# Side-chain swaps in a minibinder against a nucleotidyltransferase domain protein

The target is a nucleotidyltransferase domain protein from Eubacteriales.

Target sequence: MKMHSQEQIQTITKEIVDEVIQLLQENVYKIVLYGSYARGDFTKESDIDVLILLNCDKEQVMKYRKQISRLSSRIGLKNDVEVSLLLRDRETFEKQGDTLPFYKNVKKEGVALYE

Starting binder sequence: GEDDVSDEAINKLIRRIARRGKKKLIQDYLGDADEDEVKEIAKNGDKEEIKEKAYDILEDVLDDYEPLVDPKVFEKVKEKVYENRTVFLINILQ

Here is the predicted structure of the unmutated complex.
């Protein structure tokens, strides 16, 4: 994979947001960039990590998992970058946000792409 | 097209599949297991259980890419992934 410029990353993240909103519409509570791209220390081996928080319950989130997985594969393939789209219900994120290291890091270093 | 897909393109897709598989395996452990369970799985090295999860994830990732690529390309990628399954699993488990 090649190193992308800041402008290319902004274009790719905009595409991610647009496609996710098109797919999930009013169910989207928030979209957050996290990981090395949010911190700014990414390499060409780094994934673009995005957390998608939905207003629906955990069971409804599971119903969208496959569509989101395929979306991430398509955008990643198109743009020659690995895209990781993680789908979670809002309630789980808020309840576990101060307990699990992952959620703590997202709250600490995440960059809102949509809210 | 007969040769519109190079070995380079095939190998590149294989590497993407491996990286995505590794990511999903890590996310499953973080999302579904507490820290003690993750440490126990890593420490004990129940290699057969981990292999089974990795195979399930590999199938899921292949399914994700199937509609995105030429069927001829996908079948060649699938063949190479299964032929080199041990190497592929090592890359996922690292």
């Amino acid at each position: 994979m090649k190193m992308h410029s800041q402008e290319q990353i902004q274009t790719i993240t905009k595409e991610i947001v647009d496609e996710v909103i098109q797919l999930l519409q009013e169910n989207v509570y928030k979209i957050v960039l996290y990981g090395s791209y949010a911190r700014g220390d990414f390499t060409k081996e780094s994934d673009i990590d995005v957390l998608i928080l939905l207003n629906c319950d955990k069971e409804q989130v599971m119903k969208y998992r496959k569509q989101i997985s395929r979306l991430s594969s398509r955008i990643g393939l198109k743009n020659d970058v690995e895209v990781s789209l993680l789908l979670r219900d809002r309630e789980t994120f808020e309840k576990q946000g101060d307990t699990l290291p992952f959620y703590k890091n997202v709250k600490k270093e995440g960059v809102a792409l949509y809210e | 097209g007969e040769d519109d897909v190079s070995d380079e393109a095939i190998n590149k897709l294989i590497r993407r599949i491996a990286r995505r598989g590794k990511k999903k395996l890590i996310q499953d452990y973080l999302g579904d297991a507490d820290e003690d369970e993750v440490k126990e799985i890593a420490k004990n090295g129940d290699k057969e259980e981990i292999k089974e999860k990795a195979y399930d994830i590999l199938e899921d990732v292949l399914d994700d890419y199937e509609p995105l690529v030429d069927p001829k390309v996908f079948e060649k990628v699938k063949e190479k992934v299964y032929e080199n399954r041990t190497v592929f699993l090592i890359n996922i488990l690292q």

All structures and outcomes here come from computational prediction, not from measurement.

## D64→N

With D64→N in place, the binder is predicted to underperform the starting design. On binder helix 3, D64 forms a salt bridge with target K66 and a hydrogen bond with target S69. Asparagine, similar in shape but neutral, keeps the hydrogen bond and loses the bridge. The missing charge probably contributes to the decline, although binder R20 and K24 also lose hydrogen bonds.

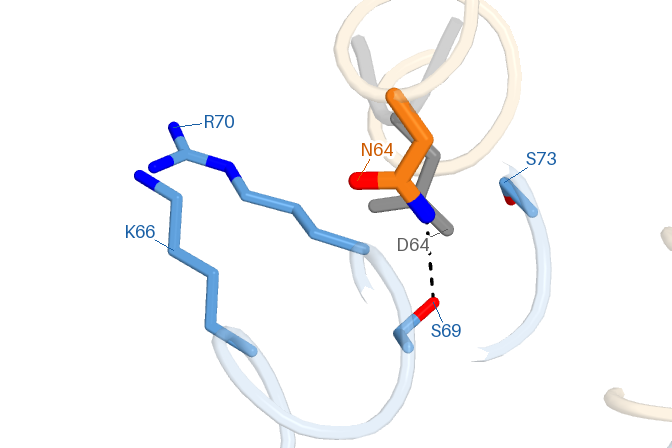
D64→N, with the old side chain in gray, the new one in orange, and target K66, S69, R70 and S73 in blue. The close-ups each come from a single predicted structure, whose polar contacts are dashed; the text goes by what most predictions agree on, which may be fewer bonds.

## Q27→G/Y65→Q/T86→D

The Q27→G/Y65→Q/T86→D mutant is modelled as a worse binder than the starting design. On binder helix 1, G27 gives up a hydrogen bond to target S84 and makes one from its backbone to target R88. Binder Q65 hydrogen-bonds to target S73, against which the tyrosine packed, while binder position 86 stays off the interface. Lost packing or glycine's poor support for a helix could be responsible, but the swaps cannot be separated.

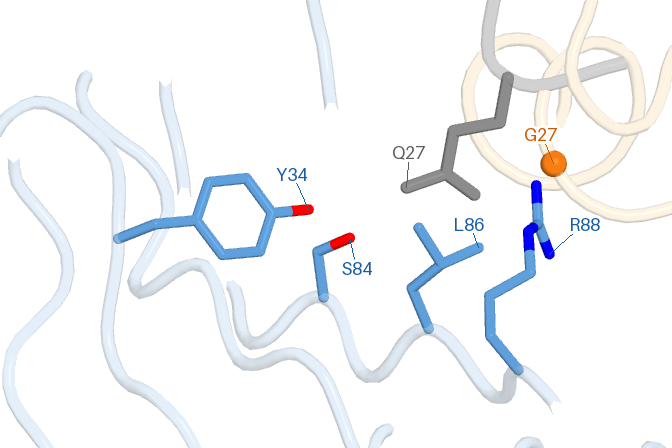
Q27→G with target Y34, S84, L86 and R88.

## L13→E/D28→K/Y65→H

The sequence containing L13→E/D28→K/Y65→H is predicted to bind far more loosely than the starting design, and it cannot be placed reliably on the target. Beforehand, binder Y65 rests against target S73, binder D28 grazes target R65, and binder L13 makes no lasting contact. A lysine near an arginine may be repelled, and a charge in place of leucine may unsettle the binder's fold, but both ideas are conjecture.

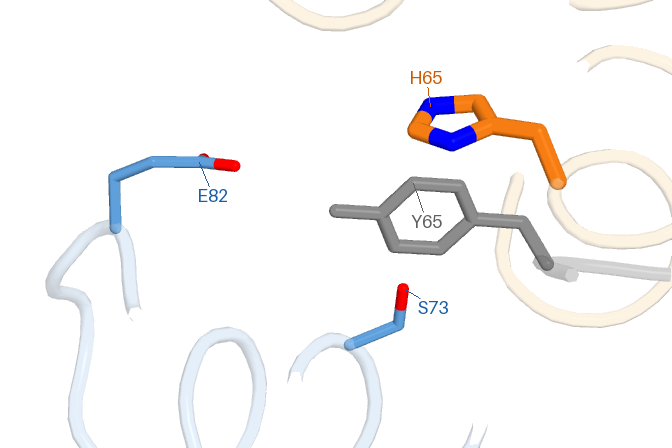
Y65→H with target S73 and E82.

## K24→Q

Against the starting design, the K24→Q mutant roughly ties on predicted affinity. The lysine on binder helix 1 donates a hydrogen bond to target S69, whereas glutamine only brushes target R65. Elsewhere, binder D64 gains a salt bridge with target R70 and binder R20 loses some packing. These changes seem either minor or mutually offsetting, and the swap is not kept.

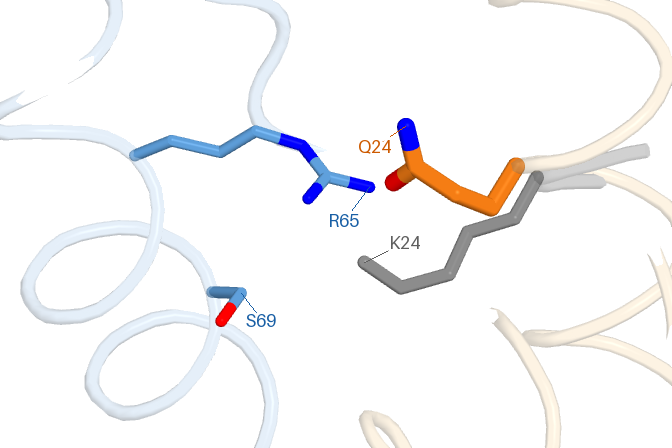
K24→Q with target R65 and S69.

## R16→P/R20→H/Y65→R

Following R16→P/R20→H/Y65→R, the binder is expected to bind far more weakly, and no trustworthy complex emerges. In the starting design, binder R16 pairs with target E82 and hydrogen-bonds to the backbone of target G76 and V81. Binder R20 bonds to target S72, S73 and the V83 backbone. Neither proline nor histidine has arginine's reach, and proline may also distort helix 1. Replacing the aromatic ring of binder Y65 could add to the damage.

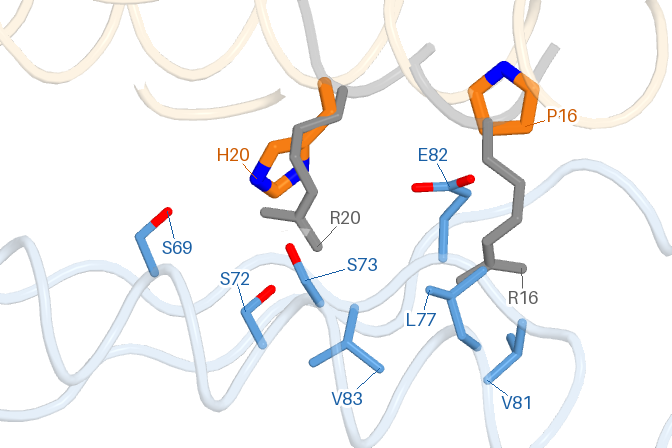
R20→H and R16→P with target S72, S73, L77, V81, E82 and V83.

## A42→V/V61→F/Q94→N

With A42→V/V61→F/Q94→N in place, the binder is predicted to outperform the starting design. Only F61, on binder helix 3, reaches the target, lightly touching its S69 and S73 where valine had no lasting contact. Binder R16 gains a salt bridge with target D80, and binder D64 a hydrogen bond with target S73, though some other contacts lapse. The larger ring may adjust how the helices sit, but its effect is not isolated. All three swaps are carried forward in the best design so far.

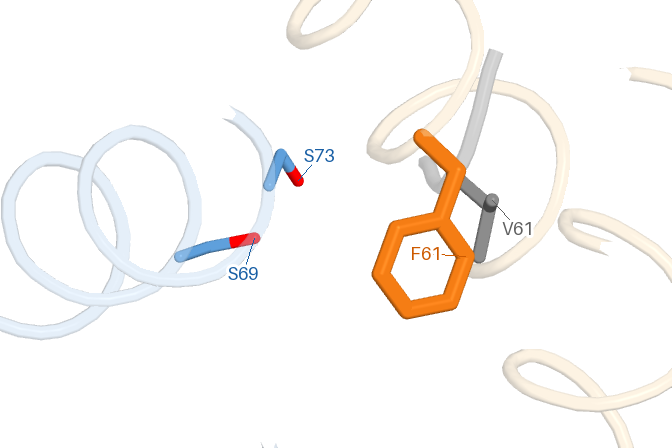
V61→F with target S69 and S73.

## R16→H/R19→Q/Y65→V

The R16→H/R19→Q/Y65→V mutant is modelled as a far worse binder than the best design so far, with no dependable placement. Before the swaps, binder R16 forms salt bridges with target D80 and E82, and binder R19 with target D47. Histidine and glutamine offer these acids little or no positive charge, a likely cost. Valine is also probably too short to cover target S73 and L77 as the tyrosine does.

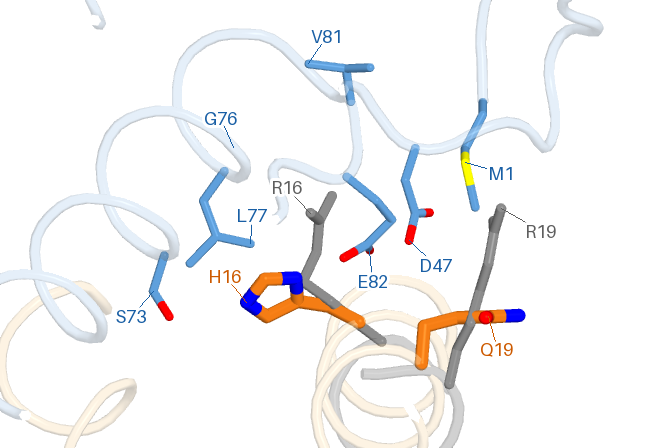
R16→H and R19→Q with target D47, G76, L77, V81 and E82.

## D32→H/D64→S/L68→Y

The sequence containing D32→H/D64→S/L68→Y is predicted to bind about as tightly as the best design so far. Binder S64 loses the salt bridge with target K66 but retains a hydrogen bond to target S73. Binder Y68 lies against target R70 and R74, where leucine covered target S73, R74 and L77, and binder loop position 32 remains peripheral. New contacts from binder D63 and P67 to target R70 may help offset the losses. The swaps are not kept.

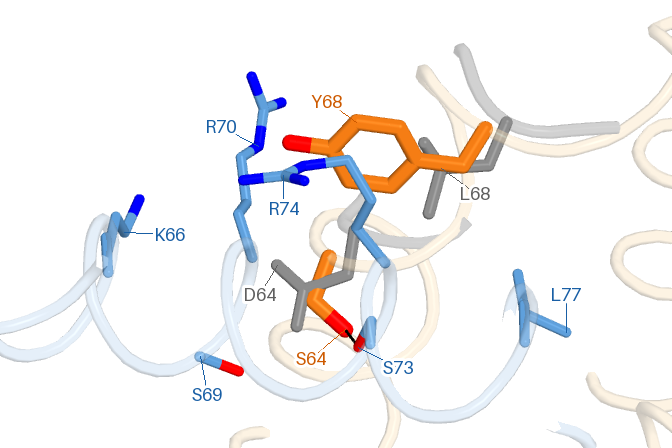
D64→S and L68→Y with target K66, S69, R70, S73, R74 and L77.

## D28→A/Y65→M/L68→Q

Against the best design so far, the D28→A/Y65→M/L68→Q mutant loses heavily on predicted affinity. Its position on the target is uncertain, so only the old contacts offer clues. Alanine cannot maintain the salt bridge from binder D28 to target R65. Binder Y65 and L68 both lean on target S73 and L77, a patch that flexible methionine and polar glutamine may cover poorly.

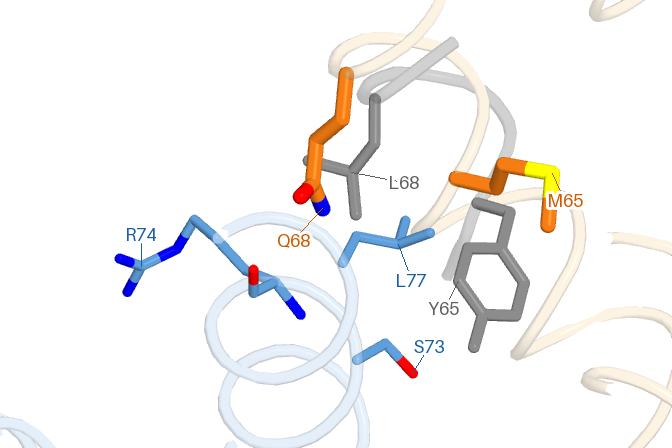
L68→Q and Y65→M with target S73, R74 and L77.

## L68→T

Following L68→T alone, the binder is expected to bind far more weakly than the best design so far. The leucine on binder helix 3 spans target S73, R74 and L77, while threonine reaches only the last of these. The salt bridge from binder D63 to target K66 also disappears. Threonine is shorter, more polar and less suited to a helix. Since tyrosine is tolerated here alongside other swaps, the position seems to need a sizeable packing surface.

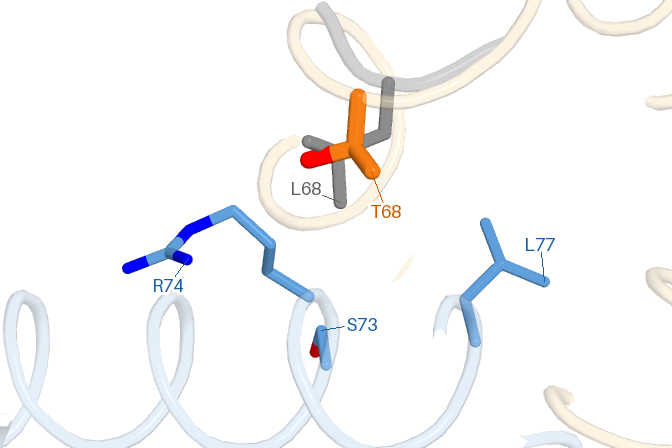
L68→T with target S73, R74 and L77.

## D60→M

With D60→M in place, the binder is predicted to outperform the best design so far. At this stage the aspartate on binder helix 3 offers only a backbone hydrogen bond to target K66. Methionine instead lies along target R65, K66 and S69. Arginine and lysine have long hydrocarbon stems beneath their charged tips, which plausibly suit a flexible nonpolar partner. The gain comes even though binder D63 loses its salt bridges with target K66 and R70, and M60 is carried forward.

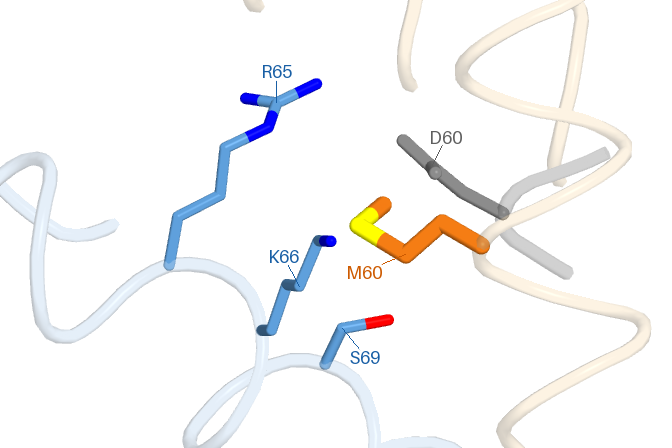
D60→M with target R65, K66 and S69.

## Q27→L/A33→M/Y65→F

The Q27→L/A33→M/Y65→F mutant is modelled as a far worse binder than the best design so far. Binder L27 still touches target L86 but loses the hydrogen bonds to target S84 and R88. Binder F65 preserves the tyrosine's packing, and binder M33 makes no lasting contact. Binder M60, meanwhile, loses its hold on target R65 and K66. The lost bonds and packing are plausible causes, although a role for the tyrosine hydroxyl cannot be excluded.

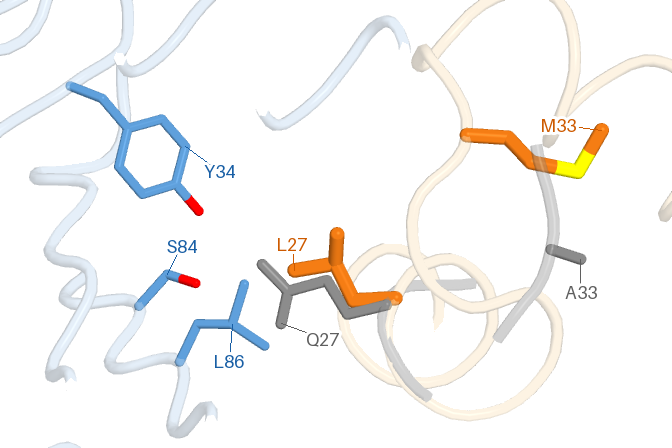
Q27→L and A33→M with target Y34, S84 and L86.

## R16→L/R19→K/R20→K

The sequence containing R16→L/R19→K/R20→K is predicted to bind more loosely than the best design so far. Binder L16 forfeits the salt bridges with target D80 and E82. Binder K19 keeps the bridge to target D47 and adds one to target E82, while binder K20 trades hydrogen bonds with target S72 and S73 for one to the target's V83 backbone. Lysine thus appears a fair substitute at position 19, and the cost more likely lies at 16 or 20.

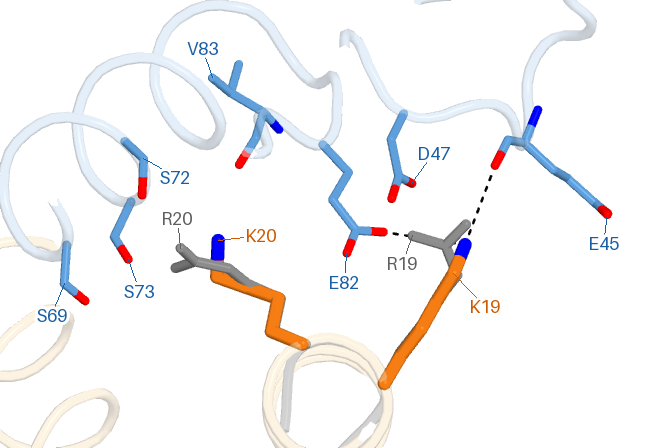
R20→K and R19→K with target E45, D47, S72, S73, E82 and V83.

## V77→A

Against the best design so far, the V77→A mutant roughly ties on predicted affinity. Neither side chain at this site on binder helix 4 makes a lasting contact with the target, which probably explains the indifference. Only small packing changes appear elsewhere, and valine is retained.

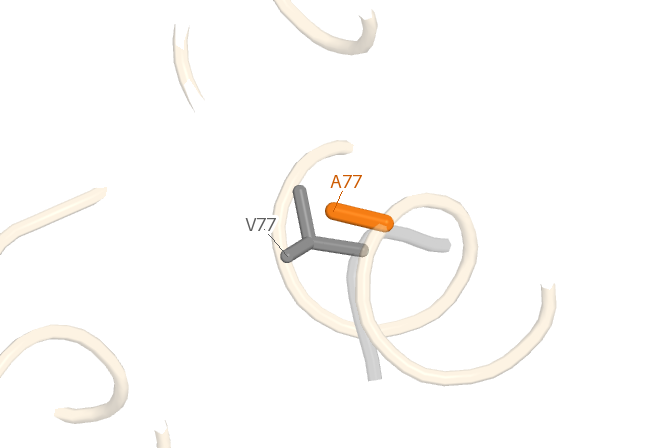
V77→A, with no target residue near enough to be drawn.

## K12→R/R16→Q/A33→L

Following K12→R/R16→Q/A33→L, the binder is expected to bind more weakly than the best design so far. Binder R12 preserves the salt bridge with target D80, and binder L33 just reaches target L100. Binder Q16 loses the bridges to target D80 and E82, along with packing against target L77. That loss is the likeliest cause, in keeping with the other mutants that replace binder R16, though none changes it alone.

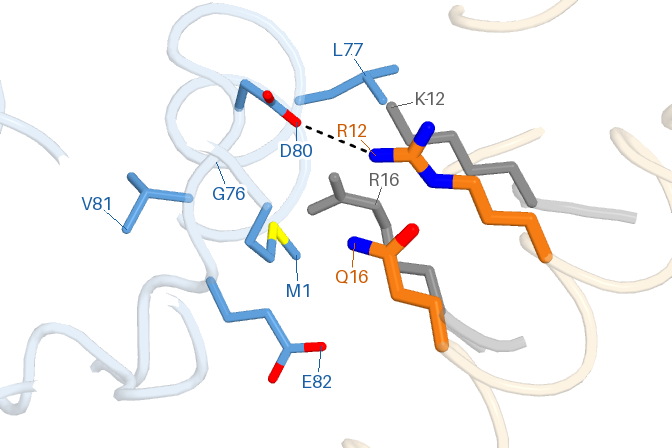
R16→Q and K12→R with target G76, L77, D80, V81 and E82.

## Q27→D/I57→Y/D64→L

With Q27→D/I57→Y/D64→L in place, the binder is predicted to fall far short of the best design so far, and its docking is unresolved. Leucine cannot reproduce the hydrogen bonds from binder D64 to target S69 and S73. Aspartate at binder position 27 may be too short to reach target S84, and tyrosine adds bulk where binder I57 only skims target R65. Any of these could contribute.

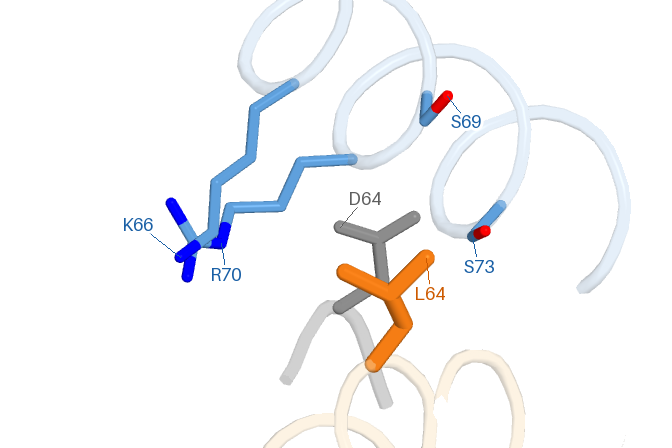
D64→L with target K66, S69, R70 and S73.

## R19→Y/R20→K/L68→K

The R19→Y/R20→K/L68→K mutant is modelled as a far worse binder than the best design so far and yields no credible bound arrangement. Tyrosine cannot replace the salt bridge from binder R19 to target D47, and lysine at binder position 20 may again miss target S72 and S73. Binder K68 would bring a positive charge beside target R74 and the nonpolar target L77, probably a poor match for both.

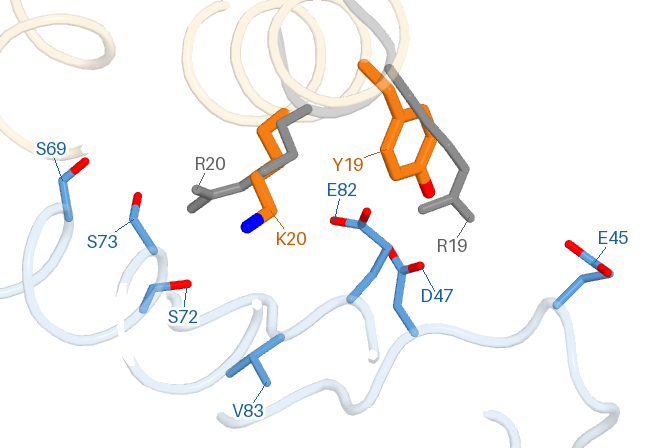
R20→K and R19→Y, overlaid on the earlier design's pose, with target E45, D47, S72, S73 and E82.

## K24→Q with the retained swaps

The sequence containing K24→Q is predicted to bind about as tightly as the best design so far. Binder K24 now sits near the like charge of target R65, which glutamine touches only lightly. Removing that apparent repulsion brings no clear benefit, suggesting that the position contributes little in either setting. Lysine stays.

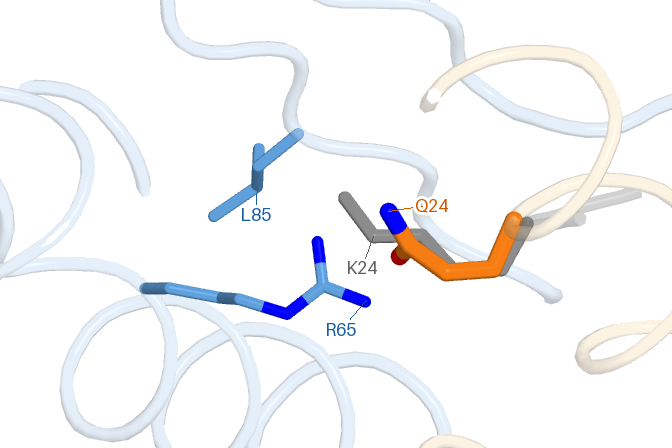
K24→Q with target R65 and L85.

## The resulting design and what the target favors

The best design overall carries A42→V/D60→M/V61→F/Q94→N. It is predicted to bind far better than the starting design, and its interface is modelled with confidence.

Final binder sequence: GEDDVSDEAINKLIRRIARRGKKKLIQDYLGDADEDEVKEIVKNGDKEEIKEKAYDILEMFLDDYEPLVDPKVFEKVKEKVYENRTVFLINILN

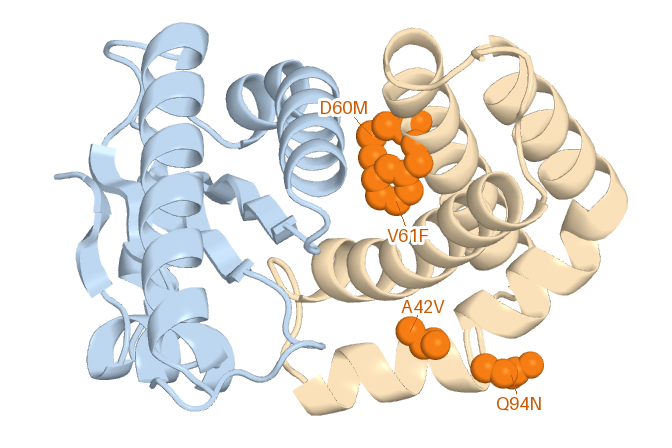
The whole final complex, with the target in pale blue, the binder in pale orange and the side chains that differ from the start as orange spheres.

On binder helix 1, the predictions favor long, positively charged side chains. Binder K12, R16, R19 and K23 meet an acidic surface formed by target D47, D49, D80 and E82. The case for arginine is strongest at binder position 16, although it rests on combined swaps. Binder R20 and Q27 add hydrogen bonds to target serines, so long polar side chains appear preferable there.

On binder helix 3, the predictions favor packing against the target helix that bears R65 through L77. Single swaps support methionine over aspartate at binder position 60, leucine over threonine at 68, and aspartate over asparagine at 64, where serine is tolerated in combination. Binder Y65 is best retained, and binder F61 belongs to a favorable set of swaps. Binder positions 24 and 77 tolerate the replacements tried.

The changes to avoid, by these predictions, are stripping arginines from helix 1, placing proline or glycine within it, putting leucine at the hydrogen-bonding binder positions 27 and 64, and making binder position 68 small or positively charged. A charged target residue does not always call for the opposite charge: beside target R65 and K66, the modelled gain comes with a nonpolar side chain.